The binder, an antibody Fv, covers two helical stretches and neighbouring loops of a heavy-metal-associated domain-containing protein from Massilia. This surface mixes arginines, hydrophobic side chains and exposed backbone.

Target sequence: MIAKVDFEVIGEEKMHCGGCETRVRFSLGRMPGVQEVVASAKTQRIAVVITPELVTAEQILATLKIAGFEARILS

Starting binder: VH: QVQLQESGPGLVKPSETLSLTCSISGVSIGSQYWSWIRQSPGKGLEWIGYIILLGLAVYNPSLKSRLTISVDTSKNQFSLKITSVTAADTAVYYCASDSIRGEPGLEYWGQGTPVTVSS VL: EIVLTQSPATLSVSPGGRASLSCRASQSVDSLVSWYQQKPGQAPRLVIYGDSNRATDISPRFSGSRSGTDFNLTISRMQSGDFAVYFCQQFDYQSSTFGQGTKLEIK

Predicted structure:
Amino acid sequence: MIAKVDFEVIGEEKMHCGGCETRVRFSLGRMPGVQEVVASAKTQRIAVVITPELVTAEQILATLKIAGFEARILS
Amino acid sequence: QVQLQESGPGLVKPSETLSLTCSISGVSIGSQYWSWIRQSPGKGLEWIGYIILLGLAVYNPSLKSRLTISVDTSKNQFSLKITSVTAADTAVYYCASDSIRGEPGLEYWGQGTPVTVSS
Amino acid sequence: EIVLTQSPATLSVSPGGRASLSCRASQSVDSLVSWYQQKPGQAPRLVIYGDSNRATDISPRFSGSRSGTDFNLTISRMQSGDFAVYFCQQFDYQSSTFGQGTKLEIK
Repeated sequence: MIAKVDFEVIGEEKMHCGGCETRVRFSLGRMPGVQEVVASAKTQRIAVVITPELVTAEQILATLKIAGFEARILS
Repeated sequence: QVQLQESGPGLVKPSETLSLTCSISGVSIGSQYWSWIRQSPGKGLEWIGYIILLGLAVYNPSLKSRLTISVDTSKNQFSLKITSVTAADTAVYYCASDSIRGEPGLEYWGQGTPVTVSS
Repeated sequence: EIVLTQSPATLSVSPGGRASLSCRASQSVDSLVSWYQQKPGQAPRLVIYGDSNRATDISPRFSGSRSGTDFNLTISRMQSGDFAVYFCQQFDYQSSTFGQGTKLEIK
């Protein structure tokens, strides 16, 4: 099964450039059950494709926080 | 100062289970990907797998059916088990880690522990 | 499965010289490459990560670069401590492989 979850970076620490986008892609993409990550510094949005049996949106938020980004779930 | 140290038996009999532990100090266990790497004689380095604090592990597909990586936060340790070992599992085993915050690259390494699989 | 092929297998360089080590990936994927130095009896040491970022306390004489599926490590003004075996490693999100190594030896 596949699900798509969208996030918005909301804290003071924002993604500023392609390097931040790359860090987010690899921080999340290395989680078991994460299949695809698109991160945009322009919109501050992160779209993640997951196997929901393996990983939850809440676990993704926790990993983003460790990576230095506070975020909220959009859908 | 970050320190990683492997421990476990240096000799394991064929068909038995190899079991290793990595003790961690000087870094938050929740901040890293915790990896096992091995280096066999005549071969280069082989990535075995990693785990994050949430207990989520990723395994090398060629070994996956025999592998378990786990974390014990109360002891500040993570471990490796490989079942049904053969001579092909003889190697120096390393624990290593890299930051969840950064781009991948194994910054911290243990000294390595040799394991021989022999009757 | 991505194979990393390092070349040359052995590279001889005079002290003060310049070394260029090559690592080629078998496929073009969204990946990042790191480079490790290993001396006899020691664990590998990270020198470059994220294709081109120097690791902590690594001399600016080390630089990494990417062109497509080709990755390079360059060491300028070779010092005695730079002679070692070098490995590249790629991270393809949930998969990782190492190259077979290049031995960098004194000419």

Every structure and binding outcome here is computed, and nothing has been measured. Binder residues carry H: (heavy chain) or L: (light chain), and target residues have no prefix. Numbering is sequential along each chain. The baseline is the best design so far.

## Variant 1

L:D30N removes a CDR-L1 charge that forms a salt bridge with Arg25. With this edit, predicted affinity stays where it was, and so does the baseline. L:Asn30 only grazes Phe26, suggesting that the bridge is worth little.

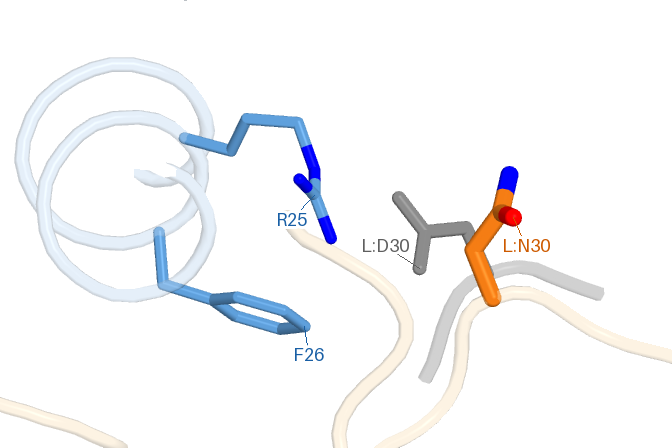
L:D30N near Arg25 and Phe26, with the old side chain gray, the new one orange and target residues blue. Only one of the repeated predictions is pictured each time, with dashes for its possible hydrogen bonds; a bond that most other predictions lack is treated as absent in the text.

## Variant 2

H:R101G strips a CDR-H3 arginine that rests on Ala67 and hydrogen-bonds to its backbone, while its own backbone bonds to Arg23. If the edit is made, the binder is expected to bind equally well; the baseline stands. The H:Gly101 backbone takes over the Ser27 bond from H:Ile100, so the loop may compensate by shifting.

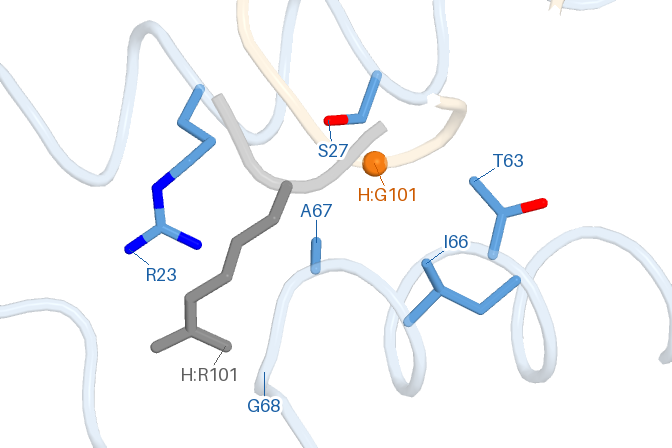
H:R101G near Arg23, Ser27 and Ala67.

## Variant 3

H:R101E reverses the charge of the same arginine beside Ala67. This variant is predicted to bind less avidly than the baseline and is dropped. H:Glu101 still meets Ala67 but lacks the hydrogen bonds, and H:Pro104 leaves Arg30. Since glycine is tolerated, an ill-placed carboxylate is the likelier problem.

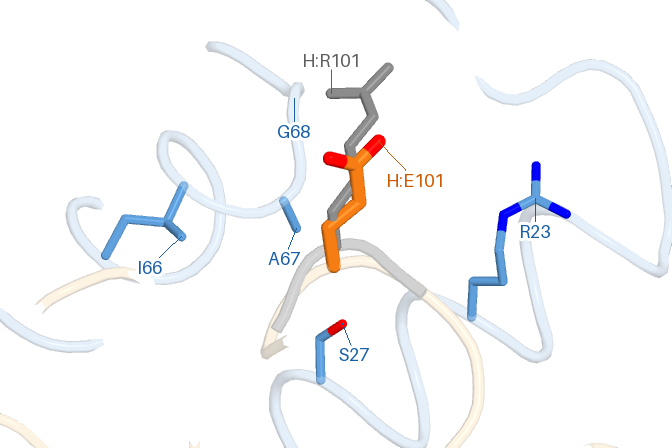
H:R101E near Arg23 and Ala67.

## Variant 4

H:L54M/H:P104G alters a CDR-H2 leucine on Gln59 and a CDR-H3 proline on Phe26 and Arg30. The computed verdict is strongly detrimental. H:Met54 keeps Gln59, but H:Gly104 scarcely reaches Arg30, and H:Ile100 loses Ser27 and Ile66. Glycine may loosen the loop, though neither edit is isolated.

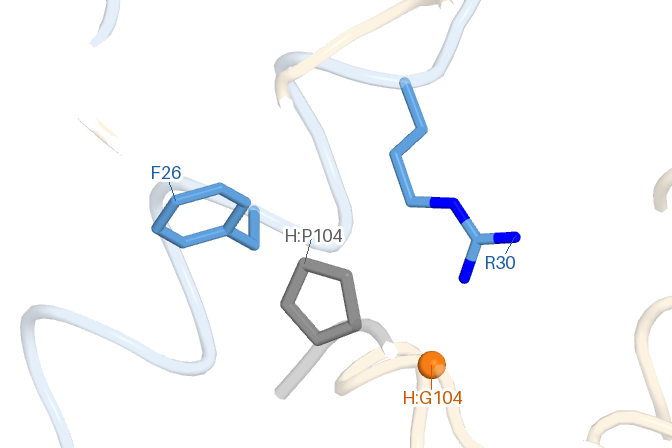
H:P104G near Phe26 and Arg30.

## Variant 5

H:Y33V/H:D98L changes partners of Arg30. H:Tyr33 in CDR-H1 lies against it and hydrogen-bonds to the Ser27 backbone, while H:Asp98 in CDR-H3 forms a salt bridge with it. With these edits, predicted affinity falls sharply. The complex cannot be modelled reliably, so the new contacts are unknown. Depriving Arg30 of both an aromatic neighbour and a countercharge is a plausible cause.

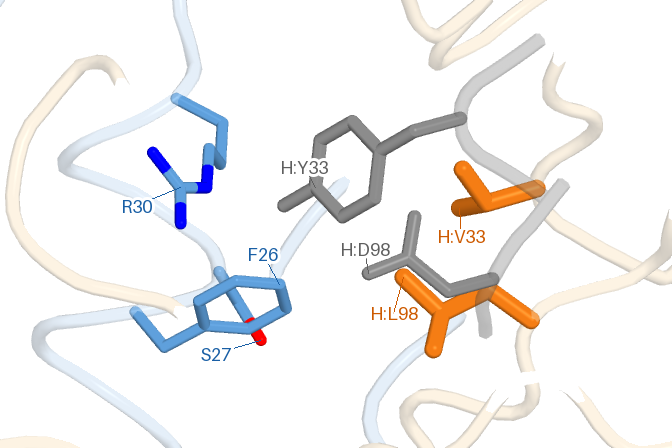
H:Y33V/H:D98L with Phe26, Ser27 and Arg30.

## Variant 6

H:R101K/L:D30E makes charge-preserving swaps at the Ala67 contact and the Arg25 bridge. If both are made, the binder is expected to bind about equally well; neither is kept. H:Lys101 stays on Ala67 without the hydrogen bonds, and L:Glu30 merely brushes Arg25 and Phe26. These polar contacts again look dispensable.

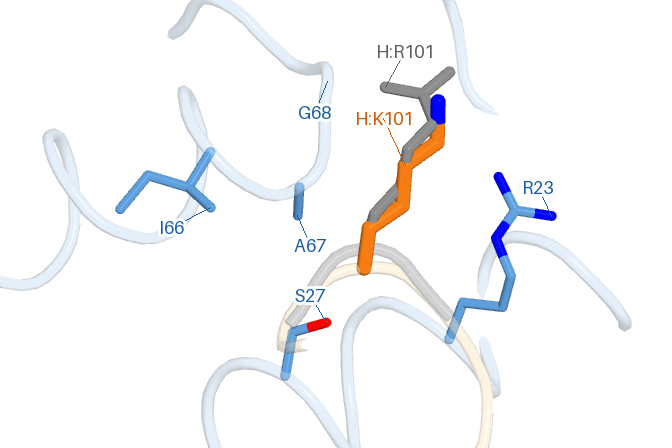
H:R101K near Arg23 and Ala67.

## Variant 7

H:Y33F removes the hydroxyl that bonds to the Ser27 backbone from the ring beside Arg30. This variant is predicted to bind more avidly and becomes the baseline. H:Phe33 stays against Arg30, H:Glu103 gains Thr22, and H:Pro104 slips off Arg30. The hydroxyl's bond may not repay the cost of shedding water.

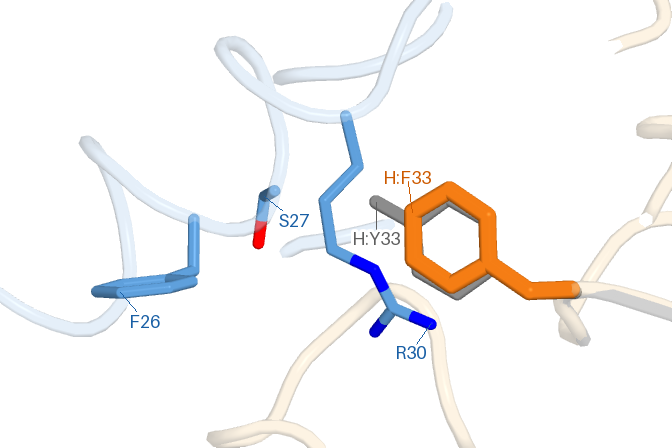
H:Y33F near Phe26, Ser27 and Arg30.

## Variant 8

H:Y50Q/L:L32M replaces a CDR-H2 tyrosine that flanks Arg30 and bonds to its backbone, and a CDR-L1 leucine on Phe26. The computed verdict is highly detrimental. H:Gln50 still hydrogen-bonds to Arg30, L:Met32 moves to Thr22, and H:Ile100 loses Ser27 and Ile66. Poorer packing around either Arg30 or Phe26 could be responsible.

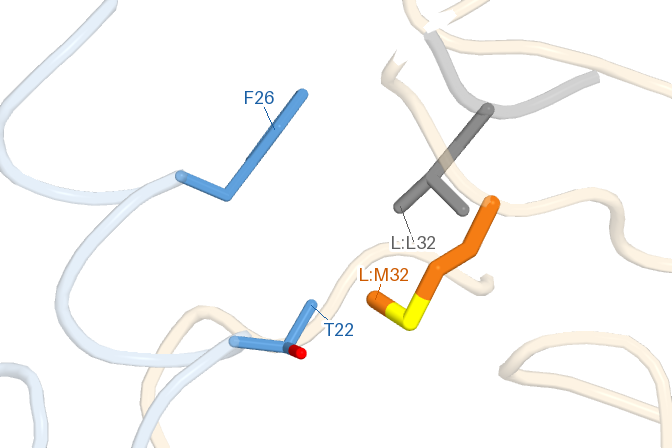
L:L32M near Thr22 and Phe26.

## Variant 9

L:D30N returns, on a baseline where the aspartate only skims Phe26. With this edit, predicted affinity holds steady, and the baseline stands. L:Asn30 is just as peripheral, which probably explains the indifference.

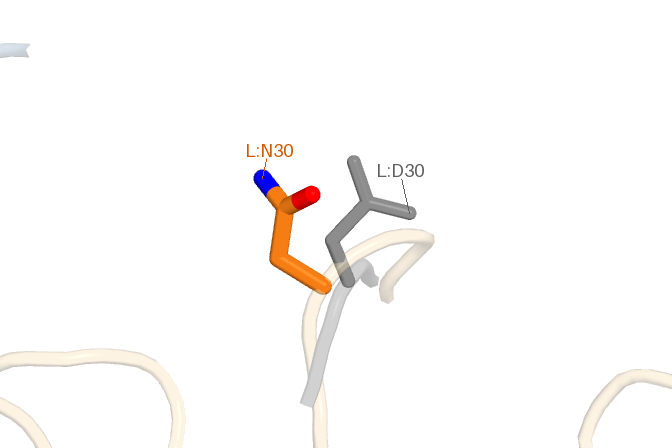
L:D30N, with no target residue close enough to draw.

## Variant 10

H:F33Y/L:Q94L restores the hydroxyl on the ring beside Arg30 and replaces a CDR-L3 glutamine that touches Arg30 and hydrogen-bonds to the backbone of Gly29, Met31 and Val34. If both edits are made, the binder is expected to bind far worse. H:Tyr33 regains Ser27, while L:Leu94 keeps only the Arg30 contact. The drop exceeds what undoing variant 7 suggests, pointing to the lost amide bonds.

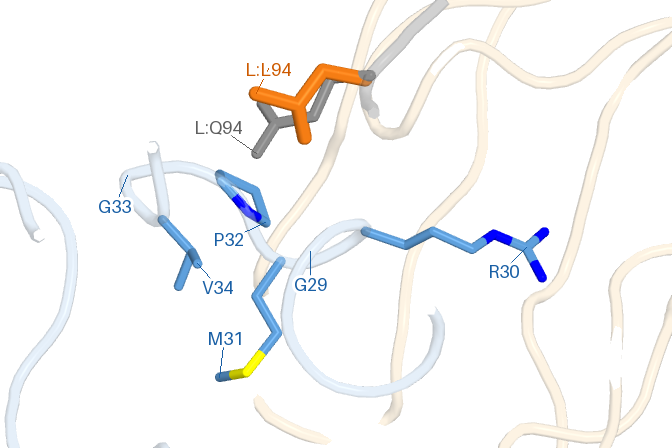
L:Q94L near Gly29, Arg30, Met31 and Val34.

## Variant 11

L:Y93Q/L:Q94Y exchanges that backbone-bonding glutamine with its neighbour, a tyrosine that here lightly touches Gly29 and Arg30. This variant is predicted to bind much less avidly than the baseline. L:Gln93 bonds to the backbone of Gly29, Val34 and Gln35, and L:Tyr94 to that of Gly33 and Val34. These bonds apparently cannot replace the original fit at Arg30 and Met31.

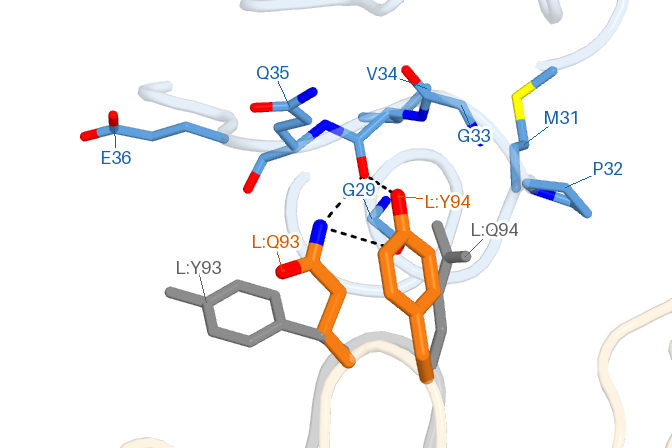
L:Y93Q/L:Q94Y near Gly29, Gly33, Val34 and Gln35.

## Variant 12

H:L54F/H:A57T changes CDR-H2, where the leucine now hardly reaches Gln59 and Thr63 and the alanine grazes Pro32. The computed verdict is beneficial, and both edits enter the baseline. H:Phe54 settles against Gln59 and Ala62, while H:Thr57 remains marginal. The larger ring may fill space along the helix, though the contributions are not separated.

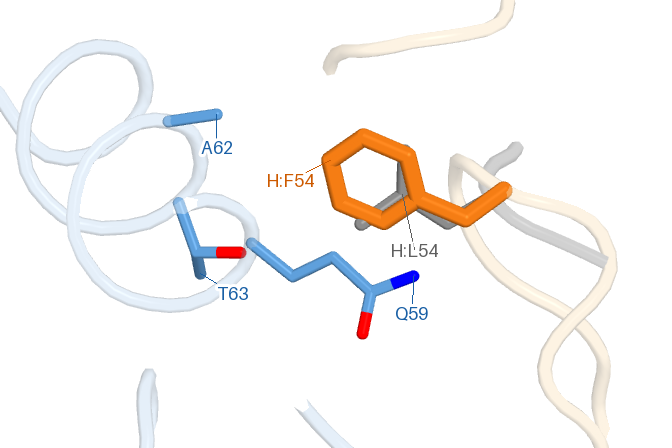
H:L54F near Gln59, Ala62 and Thr63.

## Variant 13

H:F54Y adds a hydroxyl to the ring lying on Gln59 and Ala62. With this edit, predicted affinity falls. H:Tyr54 makes only glancing contact with either, and H:Ile52 loses Met31. The site seems to suit a nonpolar ring tip, and phenylalanine stays.

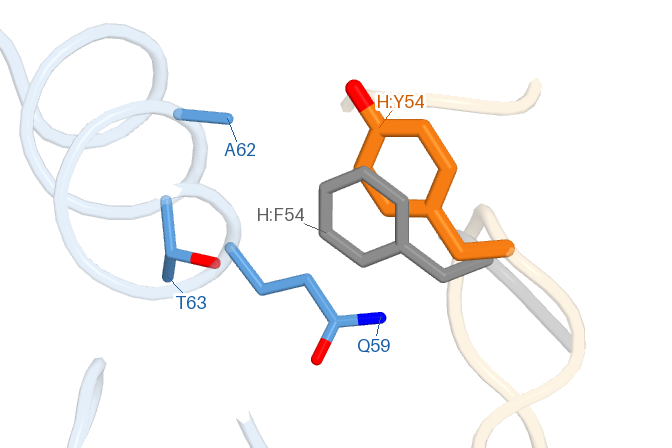
H:F54Y near Gln59, Ala62 and Thr63.

## Variant 14

H:Y50F/L:D30L removes the hydroxyl bonded to the Arg30 backbone and the aspartate that, in this baseline, again pairs with Arg25. If both edits are made, the binder is expected to bind much worse. H:Phe50 keeps its packing without the bond, L:Leu30 skims Phe26, and L:Tyr93 loses Arg25. Earlier tolerance at L:Asp30 casts suspicion on the missing hydroxyl, but leucine may disturb what polar replacements do not.

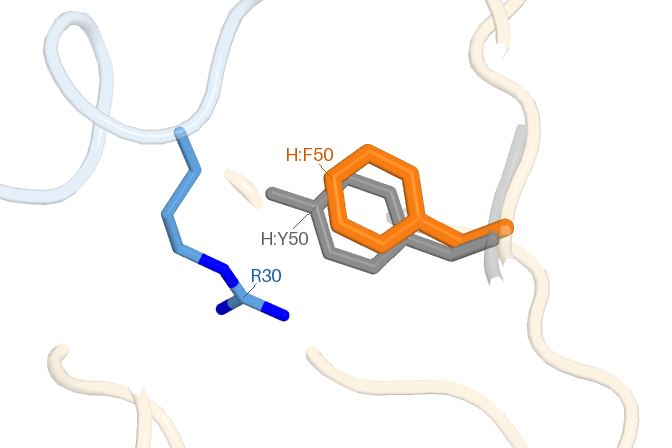
H:Y50F near Arg30.

## Variant 15

H:R101V replaces the arginine on Ala67, which now also forms a salt bridge with Glu13. This variant is predicted to bind far less avidly than the baseline. H:Val101 contacts Ile66 and Ala67 without polar bonds, while H:Ile100 loses Ile66 and H:Phe54 loses Ala62. Given the earlier tolerance of glycine and lysine, valine's branching may distort the loop, and the lost bridge may add to the cost.

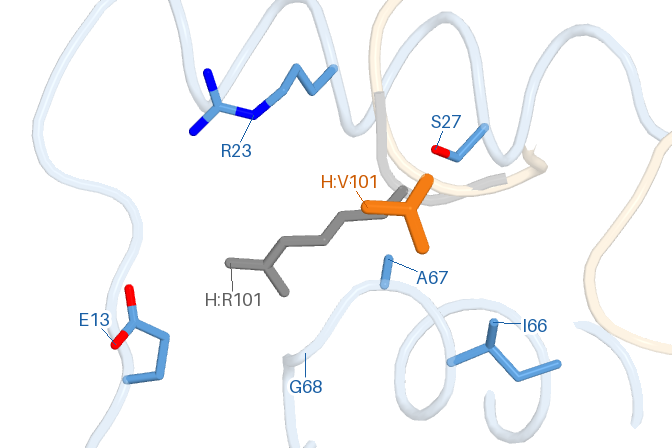
H:R101V near Glu13, Ile66 and Ala67.

## Variant 16

L:S31G trims a CDR-L1 serine in faint contact with Phe26. The computed verdict is inconsequential, and the baseline stands. L:Gly31 touches Phe26 just as faintly. The bridge from L:Asp30 to Arg25 disappears, again seemingly at little cost.

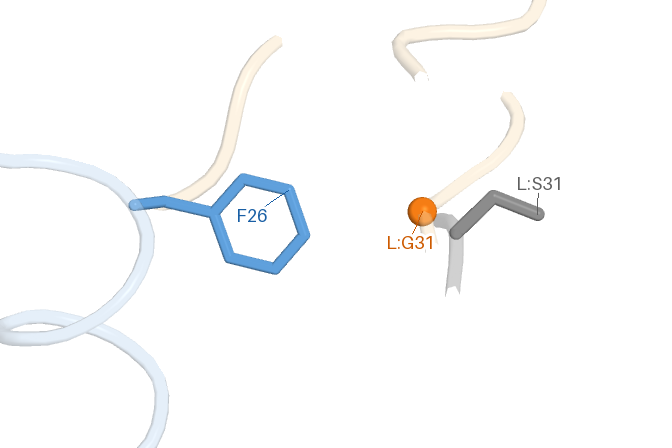
L:S31G near Phe26.

## Variant 17

H:I52L/H:E103L changes a CDR-H2 isoleucine on Met31 and a CDR-H3 glutamate on Thr22. With these edits, predicted affinity rises, and both join the baseline. H:Leu52 only brushes Met31 and Pro32, while H:Leu103 lies across Thr22 and Arg23. The glutamate makes no salt bridge, so nonpolar packing may serve better there, although either edit could supply the gain.

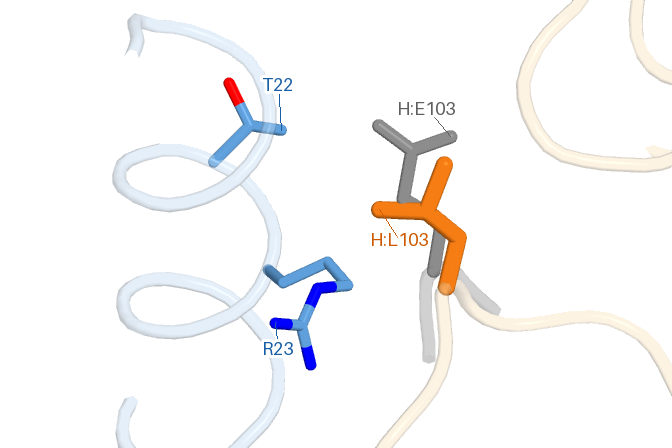
H:E103L near Thr22 and Arg23.

## Variant 18

H:S31T/H:P104F enlarges a CDR-H1 serine that grazes Ile66 and the proline against Phe26 and Arg30. If both edits are made, the binder is expected to bind far worse. The new residues keep those contacts, but H:Ile100 loses Ser27 and Ile66, and H:Arg101 loses its bond to Ala67. As in variant 4, replacing proline may reshape CDR-H3, though the accompanying edit leaves this uncertain.

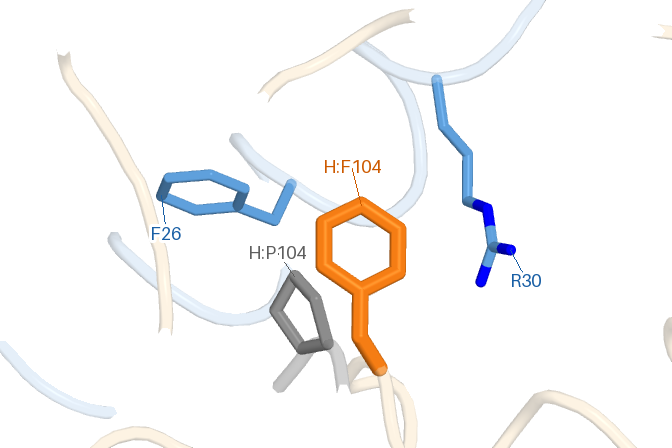
H:P104F near Phe26 and Arg30.

## What this target wants

The best design is variant 17, carrying H:Y33F/H:I52L/H:L54F/H:A57T/H:E103L. Its interface is modelled with confidence, and it is predicted to bind far better than the start.

Final binder: VH: QVQLQESGPGLVKPSETLSLTCSISGVSIGSQFWSWIRQSPGKGLEWIGYILLFGLTVYNPSLKSRLTISVDTSKNQFSLKITSVTAADTAVYYCASDSIRGLPGLEYWGQGTPVTVSS VL: EIVLTQSPATLSVSPGGRASLSCRASQSVDSLVSWYQQKPGQAPRLVIYGDSNRATDISPRFSGSRSGTDFNLTISRMQSGDFAVYFCQQFDYQSSTFGQGTKLEIK

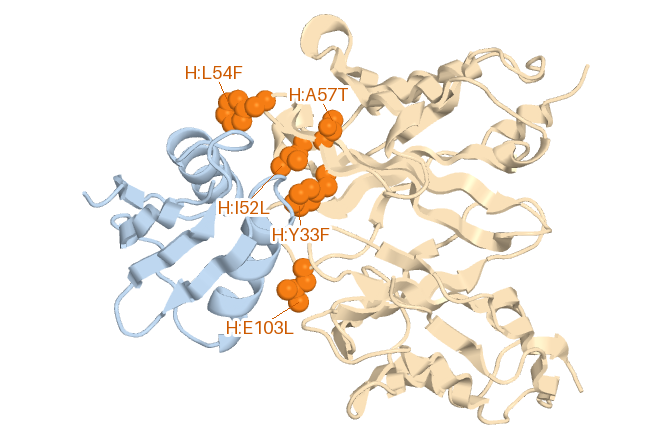
The final complex, with the target pale blue, the binder pale orange and side chains that differ from the start as orange spheres.

The predictions favor enclosing Arg30 with the rings of H:Phe33, H:Tyr50 and L:Phe91 and the negative charge of H:Asp98. Nearby target backbone suits well-placed polar groups, namely the H:Tyr50 hydroxyl and the L:Gln94 amide. Around this core they favor nonpolar contacts: H:Pro104 and L:Leu32 on Phe26, H:Ile100 on Ile66, H:Phe54 on Gln59 and Ala62, and H:Leu103 on Thr22 and Arg23. The Arg25 salt bridge appears optional.

The predictions disfavor adding a hydroxyl to H:Phe33 or H:Phe54, and putting glutamate or valine in place of H:Arg101. They also argue for keeping H:Tyr50, H:Asp98, H:Pro104 and L:Gln94, although that evidence comes from paired edits.